# A nanobody against a bacterial SpoIIAA-like protein

The starting design was a 124-residue nanobody with no reliable modelled placement on its target, a bacterial SpoIIAA-like protein. All structures and binding outcomes here were computed, not measured.

Target sequence: MTTVLQFEFGKVEIFDFYIVTTMKEGIIVIPEYNNELINVANKYFKNKPFAYITNRVNSYSVDPKIYIETSKIKNLVAFAVVTKEAINMSNVEVEKIFLKKPFQQFETLDEAIYWAKHIIKDTTVA

Starting nanobody: QVQLVESGGGLVQAGGSLRLSCAASRRGYVIFSTAWFRQAPGKEREFVAKIILYDDSTTYGDSVKGRFTISRDNAEYLVYLQMDSLKPEDTAVYYCAAYLYPLRYDGGGGQTYWGQGTQVTVSS

Computed backbone of the complex, before any changes:
């Protein structure tokens, strides 16, 4: 059973080894929202490795300082961005500077999940 | 570094069968799709078959539909092309190509790699 959490900034869908976040149109993602990610990690994954996938179907902005704290989440092992819009590349480059996790961009959710699955396999086996 | 190695080519009589294999060195990469192409002397390279590894969807060129089947092993490192009801017109060098992404964020984006090819000859 898939769990869906609703927040002021958007929704988080919880799966077996990954979460999918969808931010609301026009929101500014601020570092304080990382507290919710920490709570999700502790409650649903505890010490199990998991991946964070953000489905960028809406336009929003991110304070990249949030990723400093995100990088400290030990069992977060992969970060993926799903977008069809090439213009988001400059935002992704800034986000990469702050995020110290494996990081990739994909056009579809299926691609991101597949990539994250292989990251999880490498982390668990190695 | 990614290496693709085709095998299984050879000489076969019309109506016969062959099974081609494509093996990929995949350390540090995830293979998203694998395709087969072929090229006969003096002709342009022709699409034969493709498999998308994350959903197992397949696509075939019109000239091989119903005769060729693309598949993969459970470990996702071998892709096969089963060629049945072979015709002299199937004579060509068969190439595999793989589209893959690095596992690490500093390895770049997705890229396509090609094998060296394997000869298939179908005699009358």
């Amino acid at each position: 059973m898939t769990t869906v959490l609703q927040f002021e900034f958007g929704k988080v869908e919880i799966f077996d080894f990954y979460i999918v976040t969808t931010m609301k149109e026009g929101i500014i993602v601020i570092p304080e929202y990382n507290n919710e990610l920490i709570n999700v990690a502790n409650k649903y994954f505890k010490n199990k490795p998991f991946a964070y996938i953000t489905n960028r179907v809406n336009s929003y902005s991110v304070d990249p300082k949030i990723y400093i704290e995100t990088s400290k989440i030990k069992n977060l092992v992969a970060f993926a961005v799903v977008t069809k819009e090439a213009i988001n590349m400059s935002n992704v480059e800034v986000e990469k500077i702050f995020l110290k996790k494996p990081f990739q961009q994909f056009e579809t959710l299926d691609e991101a999940i597949y990539w994250a699955k292989h990251i999880i396999k490498d982390t668990t086996v190695a | 570094q990614v290496q693709l190695v085709e095998s299984g080519g050879g000489l076969v009589q019309a109506g016969g069968s062959l099974r081609l294999s494509c093996a990929a060195s995949r350390r540090g990469y995830v293979i998203f799709s694998t395709a087969w192409f072929r090229q006969a002397p003096g002709k342009e390279r022709e699409f034969v078959a493709k498999i998308i590894l994350y959903d197992d969807s397949t696509t075939y060129g019109d000239s091989v539909k119903g005769r060729f089947t693309i598949s993969r092993d459970n470990a996702e490192y071998l892709v096969y092309l089963q060629m049945d009801s072979l015709k002299p017109e199937d004579t060509a060098v068969y190439y595999c190509a793989a589209y893959l992404y690095p596992l690490r964020y500093d390895g770049g984006g997705g890229q396509t790699y090609w094998g060296q090819g394997t000869q298939v000859t179908v005699s009358s």

Residues are numbered sequentially along each chain, not by an antibody scheme. Every mutation was in the nanobody, and each step was built on and compared with the best design so far.

## The CDR2 loop

Step 1 was Y54→F, which removed the hydroxyl from a CDR2 tyrosine whose contacts were unknown. With it, the binder was predicted to hold the target less firmly. The placement remained uncertain, so no contact could explain the decline.

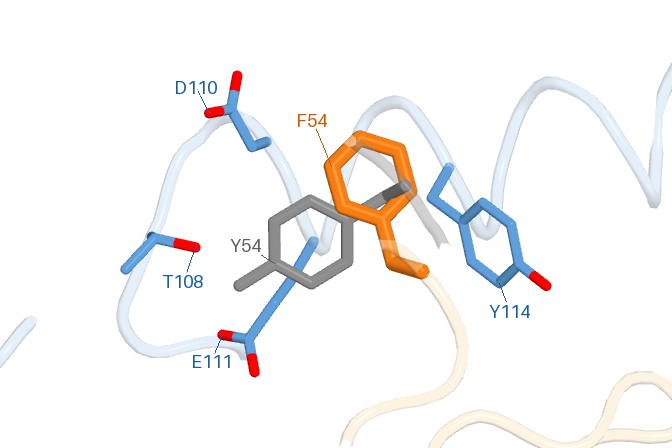
Y54→F beside target T108, D110, E111 and Y114, with the old side chain gray, the new one orange and target residues blue. Only one of the repeated predictions is pictured each time, with dashes for its possible hydrogen bonds; the discussion ignores those that don't recur across predictions.

Step 2, Y54→V, exchanged the same ring for a short, branched side chain. The modelled hold loosened, and again no dependable pose emerged.

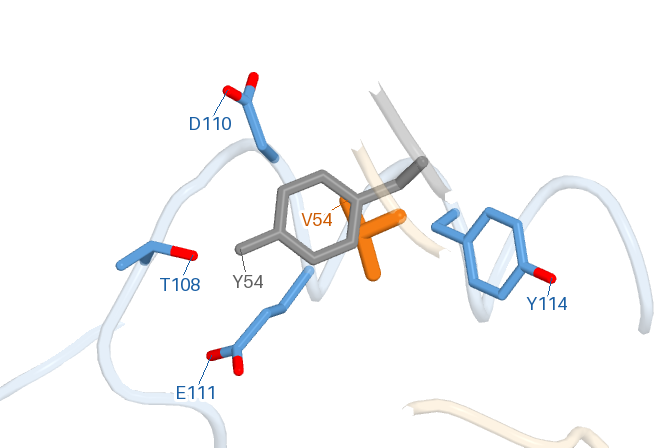
Y54→V with target T108, D110, E111 and Y114.

Step 3, Y54→G, removed the side chain altogether. With glycine in place, predicted binding fell. Neither the extra room nor the added flexibility settled the nanobody on the target.

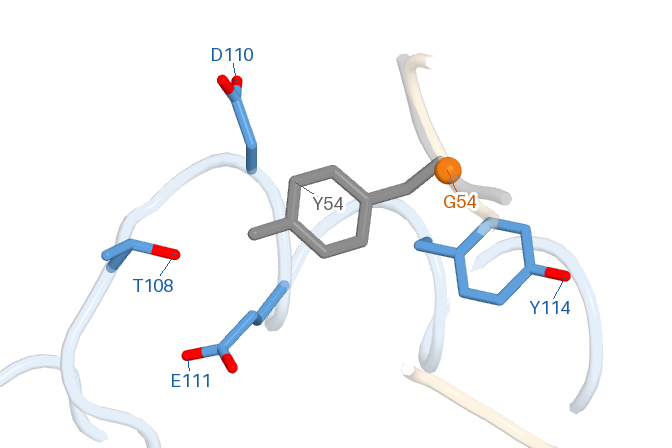
Y54→G with target T108, D110, E111 and Y114.

Step 4, Y54→N, introduced a small polar amide. It seemed to diminish predicted affinity, still without a clear placement. The starting sequence remained the best design so far.

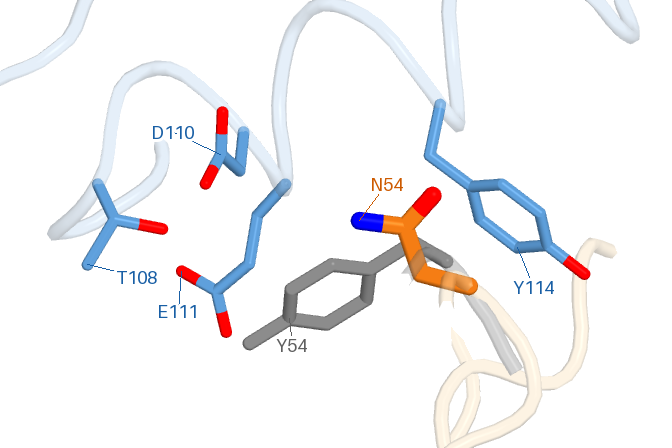
Y54→N with target T108, D110, E111 and Y114.

## CDR1 and CDR2 together

Step 5 combined F32→M + Y54→F + D55→N, at positions with no established contacts. The models suggested that these mutations would improve binding, and all three were carried forward.

A credible pose now appeared. M32 in CDR1 lay against target F106, E111 and Y114, and F54 rested on target D110, E111 and Y114, while N55 made no consistent contact. Flexible methionine may have fitted between the target's rings better than phenylalanine, and losing the charge of D55 may have eased the approach to an acidic helix. Y54→F alone had been unfavorable, which pointed toward the other mutations or the combination, but neither was tested separately.

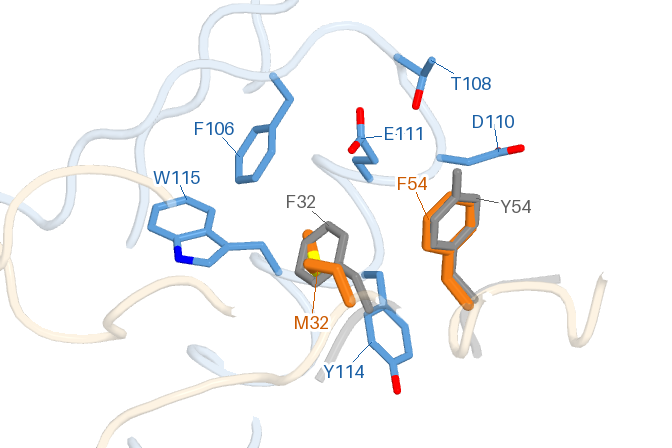
F32→M and Y54→F with target F106, D110, E111, Y114 and W115.

Step 6 was V30→I, which added one carbon to a CDR1 valine nestled against target Y114, W115 and H118. With isoleucine, the binder was predicted to hold the target far less firmly. The pose became unreliable, suggesting that this spot on the helix had little room to spare.

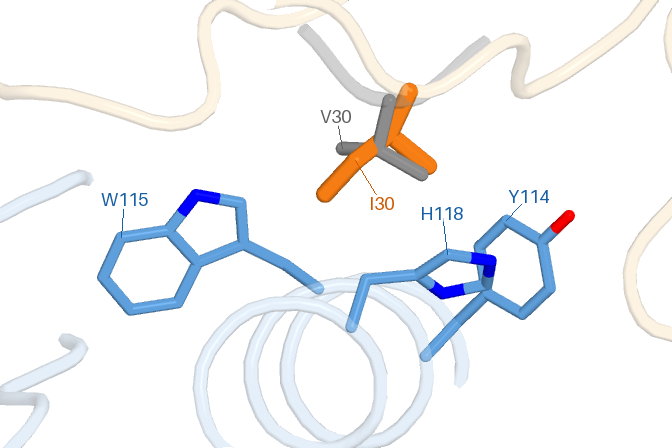
V30→I with target Y114, W115 and H118.

Step 7 paired L53→M + D106→G. L53 in CDR2 had leaned on target Y114, while D106 in CDR3 had no lasting contact. With both present, the predicted hold tightened, and the pair was kept.

M53 still met target Y114, and G106 made no steady contact either, so the contacts did not explain the gain. Methionine may have adapted better to the ring, or glycine may have freed the loop.

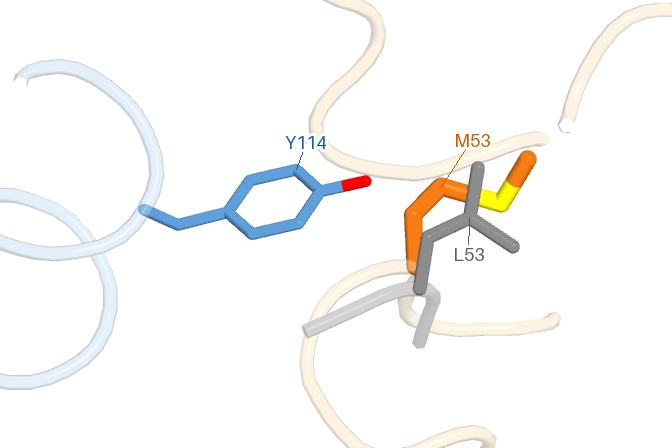
L53→M with target Y114.

Step 8, F54→Y, restored the hydroxyl to the ring lying on target D110, E111 and Y114. Computed binding stayed about level, and F54 was retained. Tyrosine touched the same residues, so in this background the ring appeared to supply the contact and the hydroxyl mattered little.

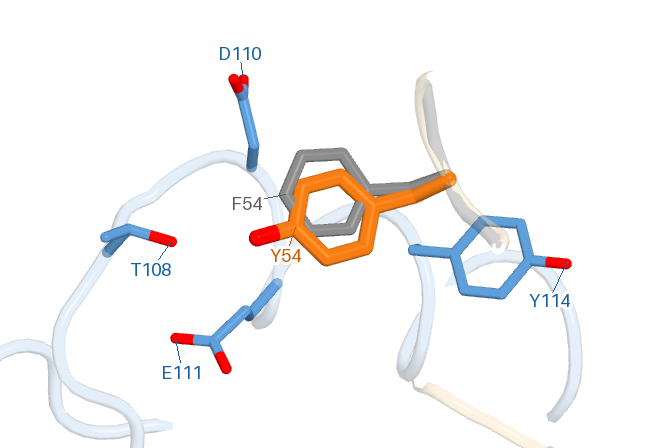
F54→Y with target T108, D110, E111 and Y114.

## CDR3 and the CDR1 contact

Step 9, G109→F, placed a ring on a CDR3 glycine that had only grazed target K96 and Q104. It seemed to leave predicted affinity intact and was not adopted.

F109 spread across target V92, E93, K96, Q104 and Q105, and the backbone of binder G107 gained a hydrogen bond to target K96. The added contact brought no clear benefit, perhaps because this largely polar surface offered little to a hydrophobic ring.

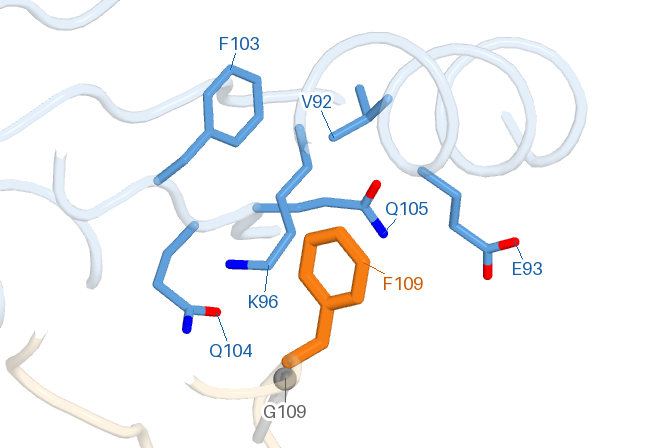
G109→F with target V92, E93, K96, Q104 and Q105.

Step 10 was V30→S + G109→Q, changing both the valine on target Y114, W115 and H118 and that lightly engaged glycine. Binding was predicted to be severely compromised.

S30 still touched target W115 and H118 and hydrogen-bonded to the latter, but it lost Y114. Q109 formed a hydrogen bond to target E93, and binder M32 reached target W115. Giving up valine's nonpolar fit was a plausible cause, although the two mutations were not separated.

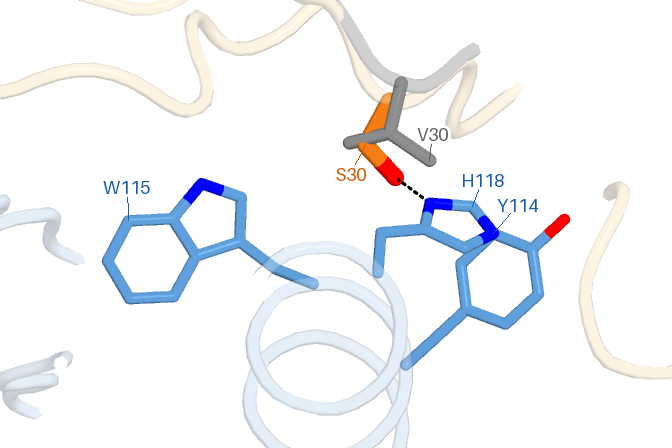
V30→S with target Y114, W115 and H118.

Step 11 joined V30→S + L103→W + R104→V. Besides the valine on the helix, it changed L103, which sat on target H118 and I119, and R104, which brushed target P102. The binder was predicted to hold the target much less firmly. No trustworthy pose remained. Serine may have weakened one helix contact while tryptophan crowded another, but blame could not be assigned.

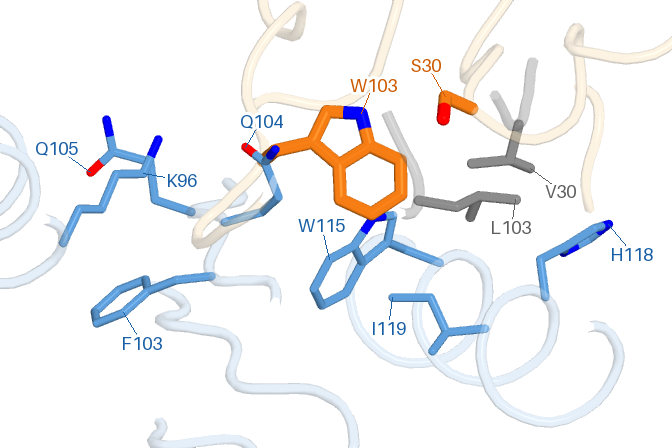
L103→W and V30→S, laid onto the earlier design's pose, with target residues including W115, H118 and I119.

Step 12, I31→Y + L103→W, enlarged a CDR1 residue that skimmed target Y114 along with the leucine on target H118 and I119. The modelled hold loosened sharply, and the placement again became uncertain. Tryptophan at 103 was common to this step and the previous one, which suggested excess bulk there without proving it.

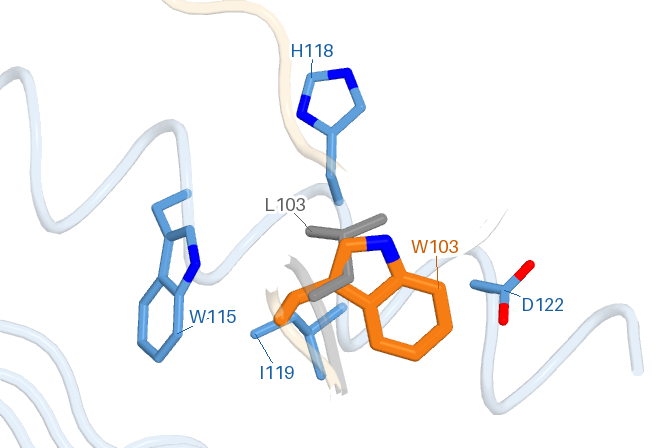
L103→W with target W115, H118, I119 and D122.

## CDR3 and the target strand

Step 13 was Y101→E. This CDR3 tyrosine had lain against target Q104, F106 and W115 and hydrogen-bonded to the backbone of target Q105. With glutamate in place, predicted binding fell.

E101 still touched target F106 and W115 but lost both Q104 and the hydrogen bond, and binder V30 lost contact with target W115. A carboxylate was probably costly to shield from water beside two aromatic rings.

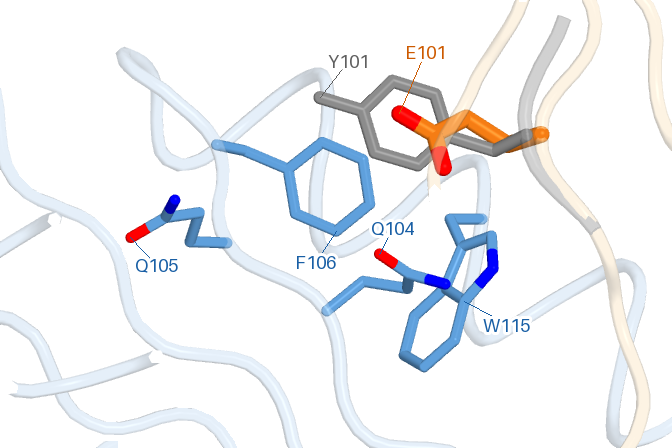
Y101→E with target Q104, Q105, F106 and W115.

Step 14, Y101→F, removed only the hydroxyl from that same tyrosine. Predicted affinity seemed essentially unchanged, and the tyrosine stayed.

F101 met target Q104 and F106 but neither touched W115 nor bonded to Q105. Binder M32 meanwhile traded target E111 for W115. The hydrogen bond therefore looked dispensable.

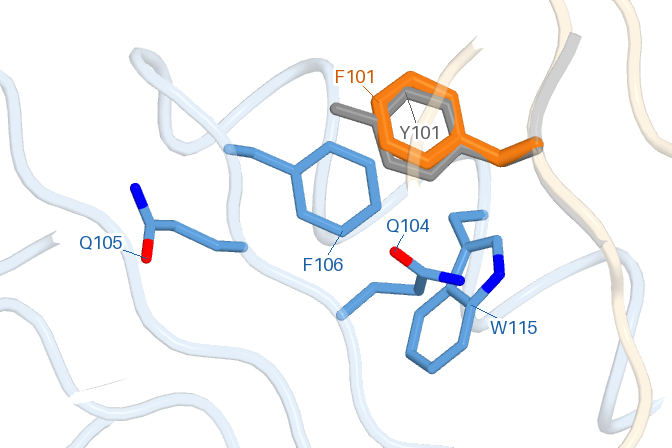
Y101→F with target Q104, Q105, F106 and W115.

Step 15 was I31→Y + R104→L + G108→N. I31 and R104 had made glancing contacts with target Y114 and P102, respectively, and the backbone of G108 had hydrogen-bonded to target Q104. The computation indicated that these mutations would compromise binding.

All three contacts persisted and binder M32 added one with target W115, so the contacts left the decline unexplained. The loop may have needed glycine's freedom at 108. The pose survived Y31 here, adding to the suspicion of W103 in step 12.

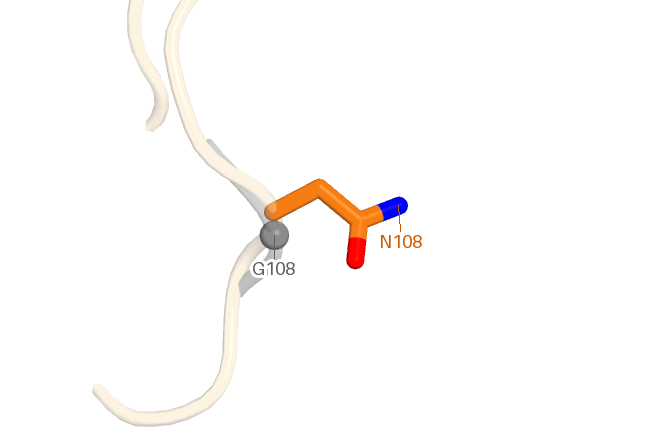
G108→N, with no target residue near enough to be drawn.

Step 16 combined V30→R + Y101→F + Y105→I. It altered the valine on the helix, the tyrosine on the strand, and Y105, which rested on target loop residues K100, K101 and P102. The binder was predicted to hold the target far less firmly.

No dependable pose was found. Since Y101→F had been tolerated alone, a long, charged arginine at the apparently snug position 30 was the leading suspect, though I105 may have contributed.

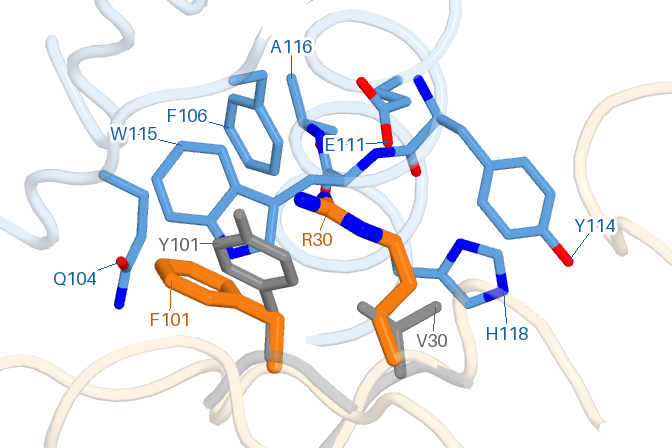
Y101→F and V30→R, laid onto the earlier design's pose, with target residues including F106, Y114, W115 and H118.

Step 17 was Y101→R + R104→Y + Y105→R, covering the strand contact, the slight touch on target P102 and the contact with target K100 to P102. The predicted hold stayed much the same, and the set was not kept.

R101 hydrogen-bonded to target Q104 and the Q105 backbone and lay on F106, while Y104 only brushed target P102. R105 kept the loop contacts and added a hydrogen bond to the backbone of target L99, but binder M32 lost target F106. Arginine's long stem and polar tip may have stood in for tyrosine at both positions, though gains and losses could also have cancelled.

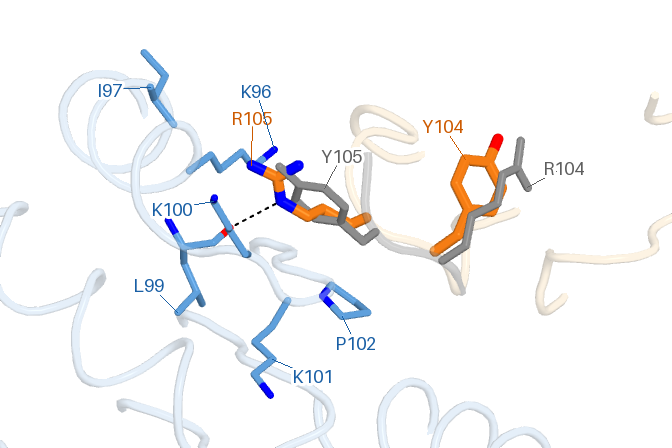
Y105→R and R104→Y with target K96, L99, K100, K101 and P102.

Step 18, Y101→V, shortened the residue that touched target Q104, F106 and W115 and bonded to the Q105 backbone. With valine in place, predicted binding rose, and the mutation was kept.

V101 retained all three packing partners without the hydrogen bond. A compact, nonpolar side chain may have fitted between strand and helix more comfortably than a ring or a charged group.

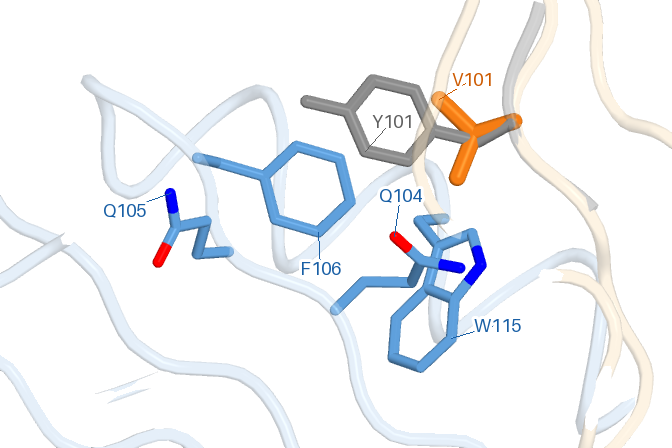
Y101→V with target Q104, Q105, F106 and W115.

## The whole interface

The best design overall carried F32→M + L53→M + Y54→F + D55→N + Y101→V + D106→G. It was predicted to bind far better than the start, with moderate confidence in the modelled interface.

Final nanobody: QVQLVESGGGLVQAGGSLRLSCAASRRGYVIMSTAWFRQAPGKEREFVAKIIMFNDSTTYGDSVKGRFTISRDNAEYLVYLQMDSLKPEDTAVYYCAAYLVPLRYGGGGGQTYWGQGTQVTVSS

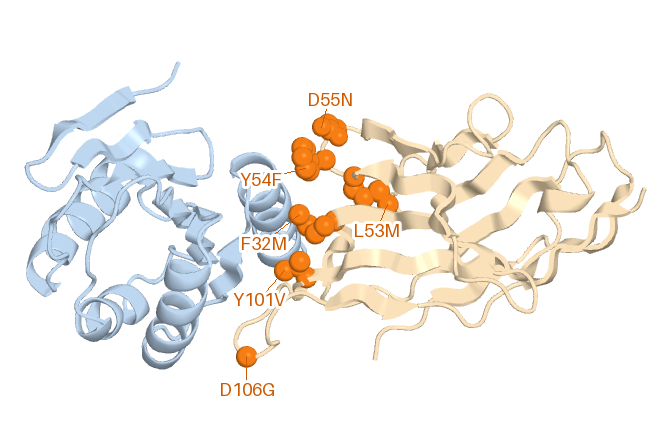
The final complex, with the target pale blue, the nanobody pale orange and side chains that differ from the start as orange spheres.

The predictions favored covering the target helix around Y114, W115 and H118, together with the adjacent strand at Q104 and F106. Binder M32, M53 and F54 gathered around target Y114, and tyrosine served about equally well at 54. Framework E76 hydrogen-bonded to target Y114 and H118, while the backbones of binder P102 and G108 bonded to target W115 and Q104, respectively. Of those three, only G108 was varied, and never alone. Binder Y105 covered the target's K100 to P102 loop, where arginine was tolerated in one combination.

At the core, the models preferred modest nonpolar side chains: valine at 30, valine at 101 and, less certainly, leucine at 103. Every variant that replaced V30 or put tryptophan at 103 had much weaker predicted binding. These are the main changes to avoid, along with glutamate at 101. Extra hydrogen bonds and added bulk at 109 earned no clear predicted gain, so the results favored a close fit against the target's aromatic residues over a larger interface.